# Reading an antibody interface with the UPF0235 protein CJD35_18490

The starting design was an antibody Fv, with heavy (HC) and light (LC) variable domains, modelled against the bacterial UPF0235 protein CJD35_18490.

Target sequence: MARPKVSCPPRADILALVDGAGRLPVRVTPNASADAITLATADGILHVRTTATPEGGKANEAVLKLLAAALGQPVSALELLRGSTGRNKIVRVI

Starting design: VH: QVQLVQSGAEVKKPGASVKVSCKAFGYTFTEYLIHWVRQAPGQGLEWVGWIDPENGETRYAQKFQGRVTMTRDTSISTAYMELSRLRSDDTAVYYCARTYSILESELASWGQGTMVTVSS VL: DIQMTQSPSSVSASVGDRVTIACQASQYVALRLNWYQQRPGKAPQLLIYAARILHSGVPSRFSGSGSGTDFTLTINSLQPEDFATYYCQQNHHLPQTFGGGTKLEIK

Folding the sequences together gives this model.
Amino acid sequence: MARPKVSCPPRADILALVDGAGRLPVRVTPNASADAITLATADGILHVRTTATPEGGKANEAVLKLLAAALGQPVSALELLRGSTGRNKIVRVI
Amino acid sequence: QVQLVQSGAEVKKPGASVKVSCKAFGYTFTEYLIHWVRQAPGQGLEWVGWIDPENGETRYAQKFQGRVTMTRDTSISTAYMELSRLRSDDTAVYYCARTYSILESELASWGQGTMVTVSS
Amino acid sequence: DIQMTQSPSSVSASVGDRVTIACQASQYVALRLNWYQQRPGKAPQLLIYAARILHSGVPSRFSGSGSGTDFTLTINSLQPEDFATYYCQQNHHLPQTFGGGTKLEIK
């Protein structure tokens, strides 16, 4: 069953933000009205909005799922390296 | 009040190794990358590499690959850089520096530098 | 490796002048470009990150602009304490690389 389309930049634009070590910085807004991925023009950091609450790791799980879908990869190809309790996170992209 | 305190100056002969330490204060050591940057006398800045203290992952500039090893000891909040097979053009001040934000590369807190002199 | 070309290599200016320093990357680096100030005998200090954002405590006379490959650091109303060497640094590609530096001398 196809999921509703989430507003996001093209995959190539997201990949351009991944550094030479496979690390992708993201800024997260939990409790948002809708899921979305946007490219912030001021600092070049990927912004991820999720309807998930921050409690119990729900926002972290939702962020990884949203990024995996946007990149066309399984969630298991991504790893949260930093920021498990904060809005600023580093994700490994395999 | 983030502070990085480096070990003292070293004088080495060609072919030797040097290990510089960088002890971190005032923050959670494992939360930020530690970069190493060197500067030969009268010259510009040269990136050597970084270590992620959380998991020990490293990246080195290719010119140092095979001669540099970066490690850390999280129990004493200390990062190390070891450079082997020293030659005279390795003479430089070696800095450790901590990243500040999620971009992992803006070097906001610097150690005082460690002069390494390689001479016969 | 990404080459970072700074120009000029040195500049002489008077207090009160406006100084512009250019930095050009050999490949696209997005906004992942930092500027540092280094006074003689001291460790470098971060001035600007993400090409345009002033680091905490940096005077507003400093500003950064650019994206992609062409970047500038501007100092408005030069002060005596601004006499130093300035470096750009890209952090988009490994290895991270610095420009060759621009030495700012006061006339």
């Amino acid at each position: 069953m196809a999921r509703p389309k989430v507003s996001c930049p093209p995959r190539a634009d997201i990949l351009a933000l991944v550094d030479g070590a496979g690390r992708l910085p993201v800024r997260v807004t939990p409790n948002a009205s809708a899921d979305a991925i946007t490219l912030a023009t001021a600092d070049g950091i990927l912004h991820v909005r999720t309807t998930a609450t921050p409690e119990g790791g729900k926002a972290n799980e939702a962020v990884l799922k949203l990024l995996a879908a946007a990149l066309g990869q399984p969630v298991s190809a991504l790893e949260l390296l930093r920021g498990s309790t904060g809005r600023n996170k580093i994700v490994r992209v395999i | 009040q983030v502070q990085l305190v480096q070990s003292g100056a070293e004088v080495k002969k060609p072919g030797a190794s040097v290990k510089v330490s960088c002890k971190a204060f005032g923050y959670t050591f494992t939360e930020y990358l530690i970069h190493w940057v060197r500067q030969a006398p009268g010259q510009g800045l040269e990136w050597v590499g970084w270590i992620d203290p959380e998991n020990g992952e490293t990246r080195y500039a290719q010119k140092f690959q095979g001669r540099v090893t970066m490690t850390r000891d999280t129990s004493i909040s200390t990062a190390y850089m070891e450079l082997s097979r020293l030659r005279s053009d390795d003479t430089a001040v070696y800095y450790c520096a901590r990243t500040y934000s999620i971009l992992e590369s803006e070097l906001a807190s610097w150690g005082q530098g460690t002069m390494v002199t390689v001479s016969s | 490796d990404i080459q970072m070309t700074q120009s000029p290599s040195s500049v002489s200016a008077s207090v009160g002048d406006r100084v512009t320093i250019a930095c050009q990357a050999s490949q696209y680096v997005a906004l992942r470009l930092n500027w540092y100030q280094q006074r003689p005998g001291k460790a470098p200090q971060l001035l600007i990150y993400a090409a345009r954002i002033l680091h905490s405590g940096v005077p507003s006379r400093f500003s950064g602009s650019g994206s992609g490959t062409d970047f500038t650091l501007t100092i408005n109303s030069l002060q005596p304490e601004d006499f130093a060497t300035y470096y750009c640094q890209q952090n988009h590609h490994l290895p991270q690389t610095f420009g060759g530096g621009t030495k700012l001398e006061i006339k």

All structures and binding effects described here were inferred by computation, not observed in experiments. Numbering runs sequentially along each chain, and residues without an HC or LC label belong to the target.

The HC faced a cluster of target arginines: HC D52 formed salt bridges with R23 and R82, and HC E57 with R23 and R92. Its third loop, CDR-H3, laid hydrophobic side chains against P25, I45 and N88. The LC met the stretch from A16 to A21 and the loop residue D43.

Each variant was built on and compared with the best design so far, called the parent.

## 1. HC 103 and LC 32

The first variant combined L to I at HC position 103 with R to A at LC position 32. HC L103 had rested on I45, while LC R32 had hydrogen-bonded to the L17 backbone and touched P25.

The modelled interaction got weaker, and the parent stayed. No reliable pose emerged, so neither the altered branching nor the missing arginine could be singled out.

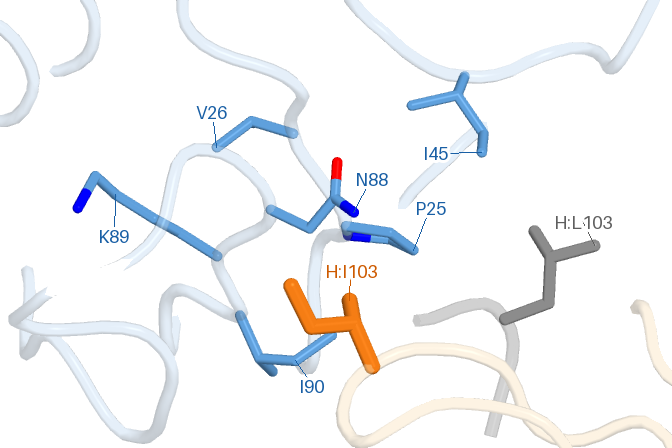
L to I at HC position 103, overlaid on the parent's pose, with the old side chain gray, the new one orange and target residues, including P25, I45 and N88, blue. Here and below, any dashes link polar atoms that lie close in one sampled model; the discussion ignores those that don't recur across predictions.

## 2. HC 104

The substitution was E to Y at HC position 104, in CDR-H3. The glutamate had formed salt bridges with R23 and R82 and touched I90, close to the like-charged D19.

The modelled interaction got stronger, and this variant became the parent. The tyrosine lay against D43 and I45 and hydrogen-bonded to D43. HC I102 gained contacts with K89 and I90, and HC E54 with R82. Better packing and relief from repulsion probably outweighed the lost salt bridges.

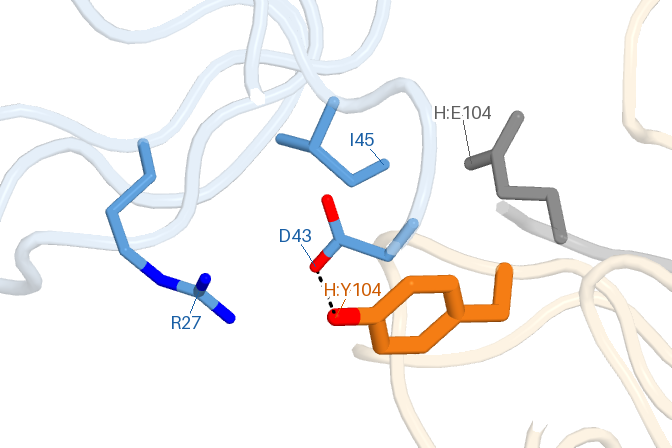
E to Y at HC position 104 beside R27, D43 and I45, with the old binder overlaid on the new pose.

## 3. HC 32

Next came Y to H at HC position 32, in CDR-H1, where the tyrosine had only grazed R82.

The modelled interaction was essentially unchanged, so the parent was kept. Histidine also just brushed R82, while HC E31 and HC E54 lost their contacts with that arginine. The choice of ring seemed to matter little at this peripheral site.

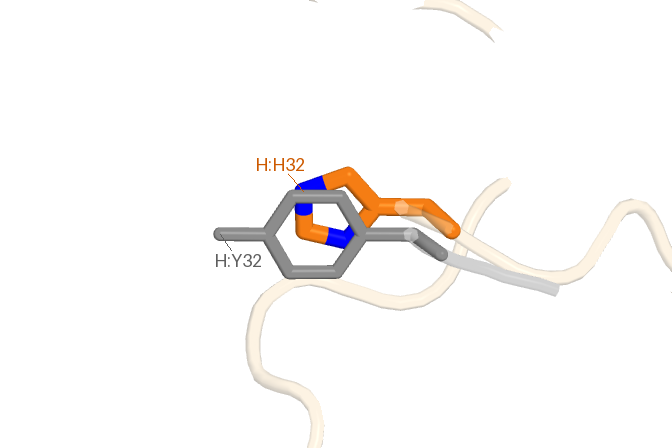
Y to H at HC position 32, with no target residue near enough to draw.

## 4. HC 57 and LC 94

This variant paired E to W at HC position 57 with L to S at LC position 94. The CDR-H2 glutamate had bridged R23 and R92, and the CDR-L3 leucine had covered G20 and A21.

A far weaker modelled interaction followed, and both substitutions were dropped. The pose was too uncertain to read. Removing a complementary charge, adding bulk or giving up hydrophobic cover could each have contributed.

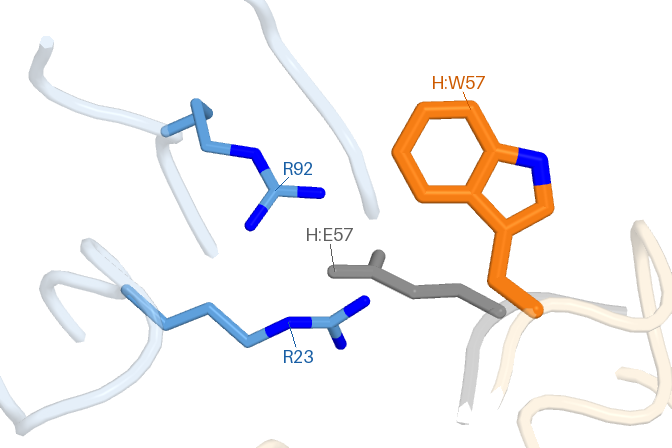
E to W at HC position 57 near R23 and R92, overlaid on the parent's pose.

## 5. HC 33 and LC 30

The substitutions were L to E at HC position 33 and A to V at LC position 30, in each chain's first loop. The leucine had scarcely reached R23, and the alanine had made no consistent contact.

The modelled interaction became far stronger, and both were carried forward. HC E33 formed a salt bridge with R23, and LC V30 settled against the helical residue L17. HC L103 also reached R27, although some packing on A21 and R82 was lost. Each new side chain suited its neighbour, acid beside base and hydrophobe beside hydrophobe, but their shares of the gain could not be separated.

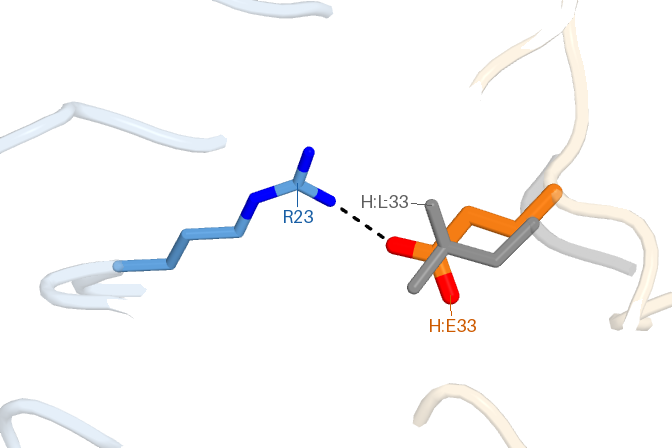
L to E at HC position 33, shown with R23.

## 6. HC 30

Here the substitution was T to W at HC position 30, in CDR-H1, whose backbone had hydrogen-bonded to R82.

The modelled interaction held about level, and the parent remained. The tryptophan only skimmed R82, without the hydrogen bond, suggesting that this bond contributed little and the large ring found nothing to cover.

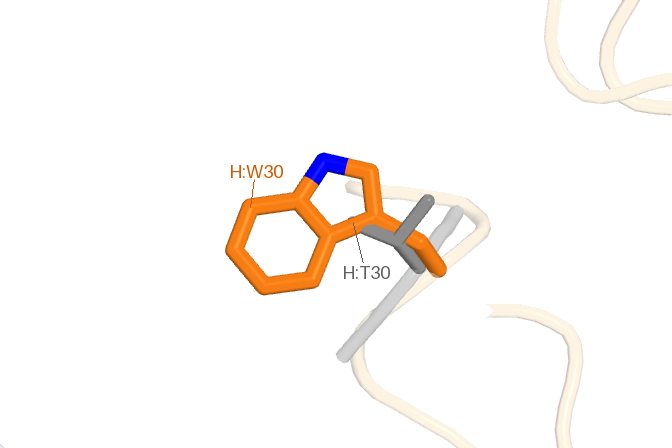
T to W at HC position 30, with no target residue within drawing range.

## 7. LC 50

This variant changed A to R at LC position 50, in CDR-L2. The alanine had made only glancing contact with D43.

The modelled interaction got far weaker, so alanine stayed. The arginine hydrogen-bonded to the D43 backbone, and LC R32 gained a salt bridge with D19. However, HC I102 lost K89 and I90, and HC L103 lost V26. Accommodating the long side chain may have displaced CDR-H3, at a cost the new polar contacts could not repay.

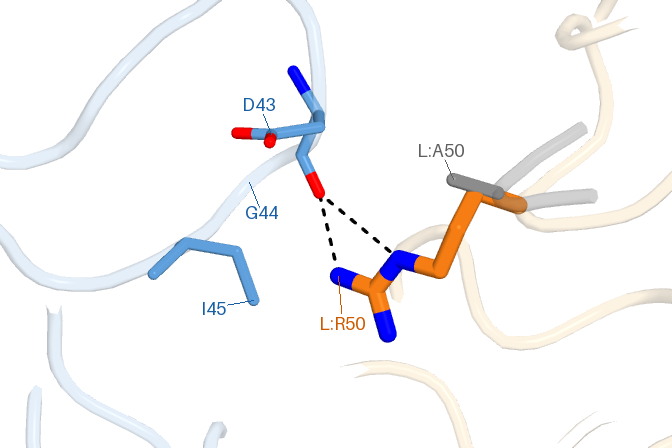
A to R at LC position 50, beside D43, G44 and I45.

## 8. HC 32 and HC 105

Y to H at HC position 32 returned, together with S to L at HC position 105. The tyrosine had brushed R82, and the CDR-H3 serine had lacked a steady target partner.

The pair strengthened the modelled interaction and entered the parent. HC L105 packed against I90, while HC H32 remained marginal. HC L103 lost contact with R27, and HC Y104 lost hydrogen bonds to R27 and D43. Since the histidine alone had been neutral in an earlier parent, the leucine's hydrophobic contact was the likelier cause.

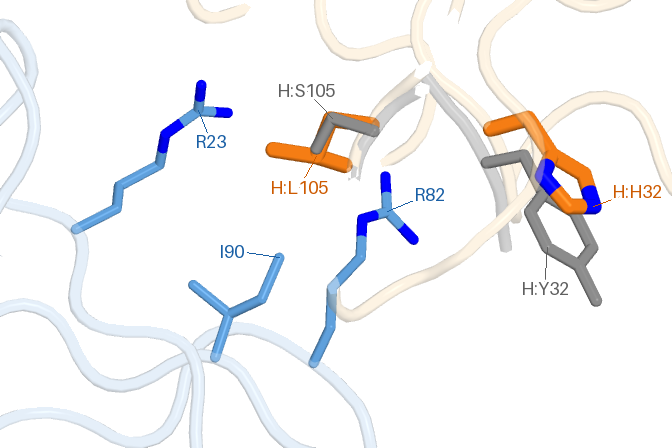
S to L at HC position 105 and Y to H at HC position 32, with R23, R82 and I90.

## 9. HC 102 and LC 92

I to L at HC position 102 accompanied H to I at LC position 92. HC I102 had lain along the strand residues N88, K89 and I90. LC H92 had hydrogen-bonded to the A16 backbone and, through its own backbone, to that of G20.

Little changed in the strength of the modelled interaction, and the parent was retained. HC L102 exchanged K89 for R82. LC I92 kept the G20 bond and traded the A16 bond for packing on L17 and D19, while LC R32 lost L17 and P25. Gains and losses apparently balanced.

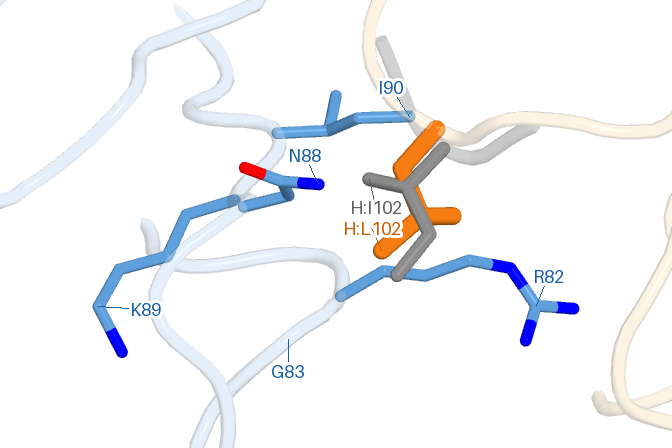
I to L at HC position 102, with R82, G83, N88, K89 and I90.

## 10. HC 102 and HC 105

Both substitutions lay in CDR-H3: I to Y at HC position 102 and L to S at HC position 105. The isoleucine had contacted N88 through I90, and the leucine I90.

The modelled interaction weakened, and neither was kept. The tyrosine preserved the strand contacts, reached R82 and hydrogen-bonded to the N88 backbone, and HC Y104 regained its bonds to R27 and D43. The serine, however, made no lasting contact. Lost packing on I90 may have outweighed the added hydrogen bonds, though the tyrosine could also have carried a cost.

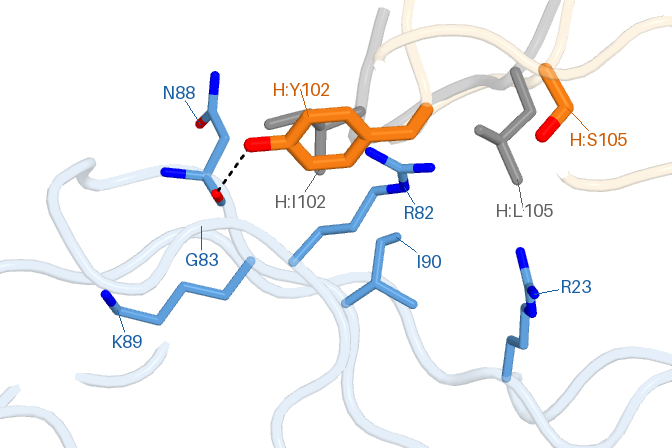
I to Y at HC position 102 and L to S at HC position 105, near residues including R82, N88 and I90.

## 11. HC 105

This variant made one substitution, L to V at HC position 105, where leucine had leaned on I90.

The result was a weaker modelled interaction, leaving the parent in place. Valine had no steady target contact, although HC Y104 again bonded to R27 and D43. Like serine, valine was probably too short to reach I90, so hydrophobic character alone did not suffice.

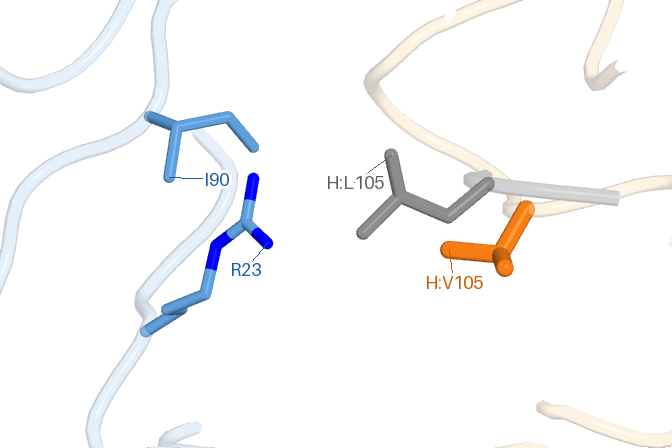
L to V at HC position 105, with R23 and I90.

## 12. HC 103 and LC 92

L to F at HC position 103 was combined with H to F at LC position 92. The leucine had nestled among P25, V26, I45 and N88, and the histidine had bonded to the A16 and G20 backbones.

The modelled interaction became much weaker, and the variant was set aside. HC F103 kept its neighbours and added R27. LC F92 packed along L17 to D19 and kept only the G20 bond. Meanwhile HC I102 lost K89, HC L105 lost I90 and LC V30 lost L17. One or both rings may have pushed the surrounding surfaces apart.

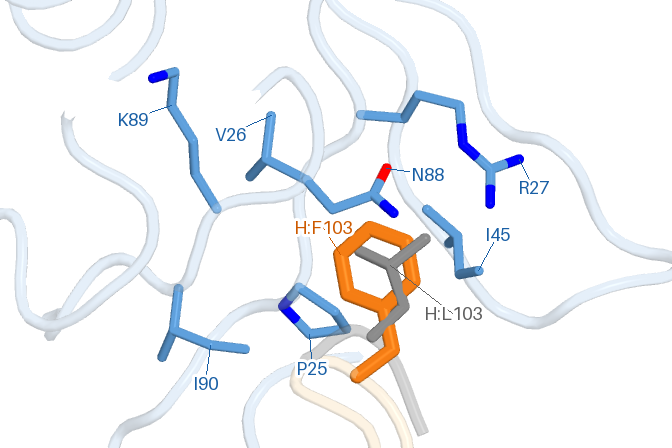
L to F at HC position 103, among residues including P25, V26, R27, I45 and N88.

## 13. HC 59 and LC 32

Two arginines were substituted: R to L at HC position 59 and R to Y at LC position 32. The first had sat near the like-charged R92. The second had bonded to the L17 backbone and lain against L17 and P25.

The modelled interaction weakened sharply, so both arginines stayed. With no dependable pose, contacts could not explain the result. Both variants lacking LC R32 had lost a clear pose, hinting at its importance, but each carried another substitution.

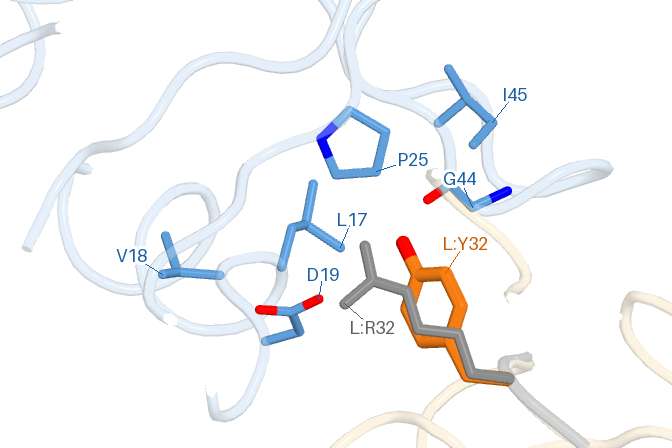
R to Y at LC position 32, overlaid on the parent's pose near residues including L17, D19 and P25.

## 14. HC 104

The substitution was Y to S at HC position 104, whose ring had rested on I45.

This alone made the modelled interaction far weaker, and tyrosine was retained. Serine found no stable contact, and LC R32 slipped off P25. Because the parent's tyrosine no longer hydrogen-bonded to the target, its value probably lay in the ring's bulk and packing.

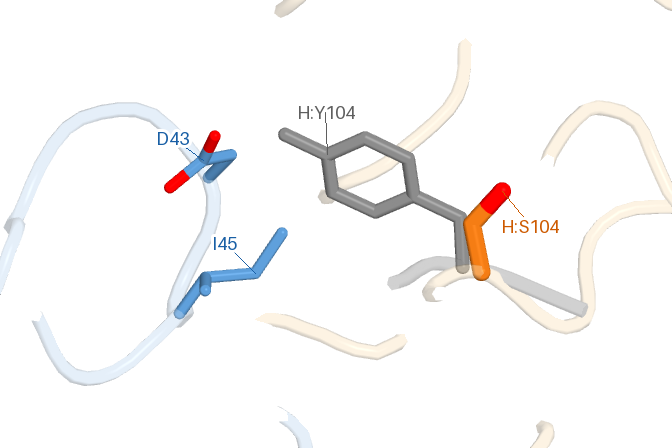
Y to S at HC position 104, with D43 and I45.

## 15. HC 33 and HC 104

This variant joined E to Q at HC position 33 with Y to K at HC position 104. The glutamate had paired with R23, and the tyrosine had covered I45.

The modelled interaction was much weaker, and the parent stood. Glutamine hardly touched R23. Lysine kept contact with I45 and formed a salt bridge with D43, and HC E54 formed one with R82, but HC I102 lost K89 and HC L105 lost I90. The new charge pairs seemingly could not replace the R23 bridge and the aromatic ring together.

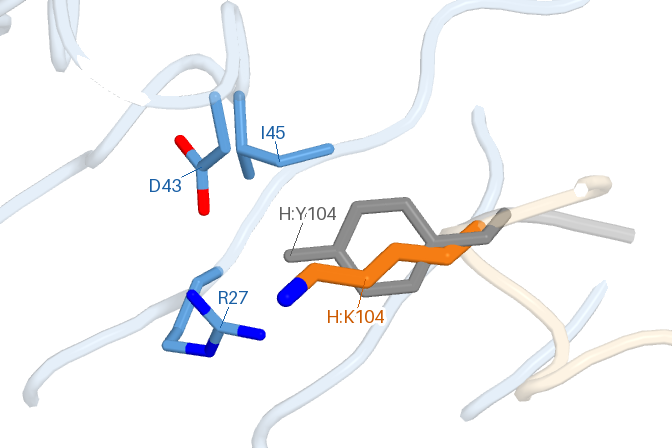
Y to K at HC position 104, with R27, D43 and I45.

## 16. HC 102 and LC 93

I to F at HC position 102 came with H to Y at LC position 93. The isoleucine had packed along N88 to I90, and the CDR-L3 histidine had grazed G20.

The modelled interaction got weaker, and neither substitution was adopted. Phenylalanine reached R82 and G83 but left K89, while tyrosine still only grazed G20. HC L105 lost I90, and LC R32 lost P25. Crowding by the phenylalanine was a plausible cause, though it was not tested alone.

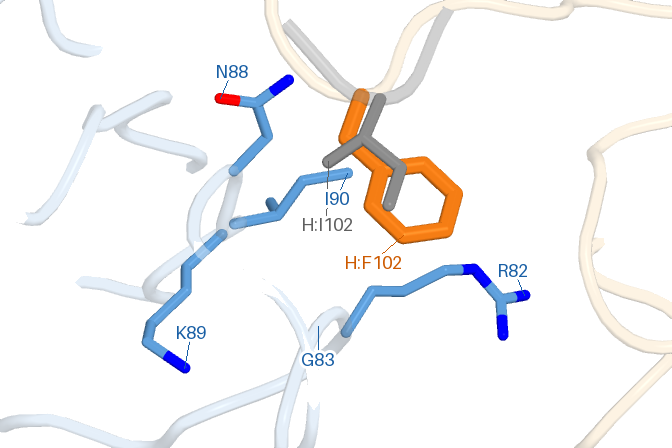
I to F at HC position 102, with R82, G83, N88, K89 and I90.

## The resulting design

Variant 8 was the best overall, with a far stronger modelled interaction than the start. It carried Y to H at HC position 32, L to E at HC position 33, E to Y at HC position 104, S to L at HC position 105 and A to V at LC position 30.

Final design: VH: QVQLVQSGAEVKKPGASVKVSCKAFGYTFTEHEIHWVRQAPGQGLEWVGWIDPENGETRYAQKFQGRVTMTRDTSISTAYMELSRLRSDDTAVYYCARTYSILYLELASWGQGTMVTVSS VL: DIQMTQSPSSVSASVGDRVTIACQASQYVVLRLNWYQQRPGKAPQLLIYAARILHSGVPSRFSGSGSGTDFTLTINSLQPEDFATYYCQQNHHLPQTFGGGTKLEIK

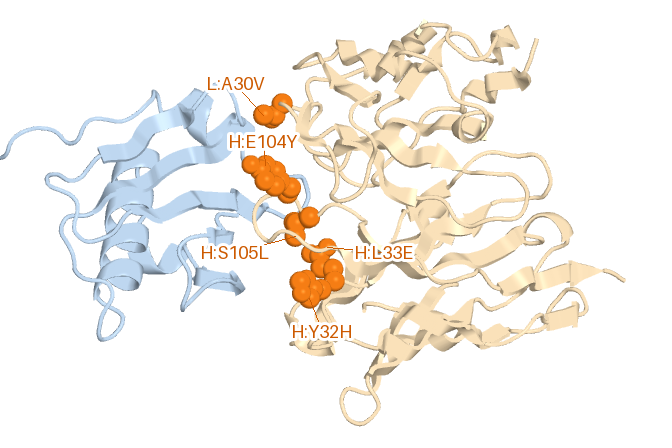
The whole final complex, with the target pale blue, the binder pale orange and side chains that differ from the start as orange spheres.

## What this target wants from a binder

The predictions favored a hydrophobic CDR-H3 fitted against the target's strands. The clearest evidence supported tyrosine at HC 104 over I45 and a side chain with leucine's reach at HC 105 against I90. Paired substitutions pointed less firmly to isoleucine or leucine at HC 102 and leucine at HC 103.

Around this core, the confidently predicted final interface matched acids to arginines: HC E33 to R23, HC D52 to R82 and HC E57 to R92. LC V30 and LC R32 engaged L17, LC L94 covered G20 and A21, and LC 50 stayed small.

The predictions argued against shortening HC 104 or HC 105, placing arginine at LC 50 and, more tentatively, putting aromatic rings at HC 102 or HC 103 or removing HC E33, HC E57 or LC R32. Extra hydrogen bonds and salt bridges did not strengthen the modelled interaction when they came at the expense of packing on I90.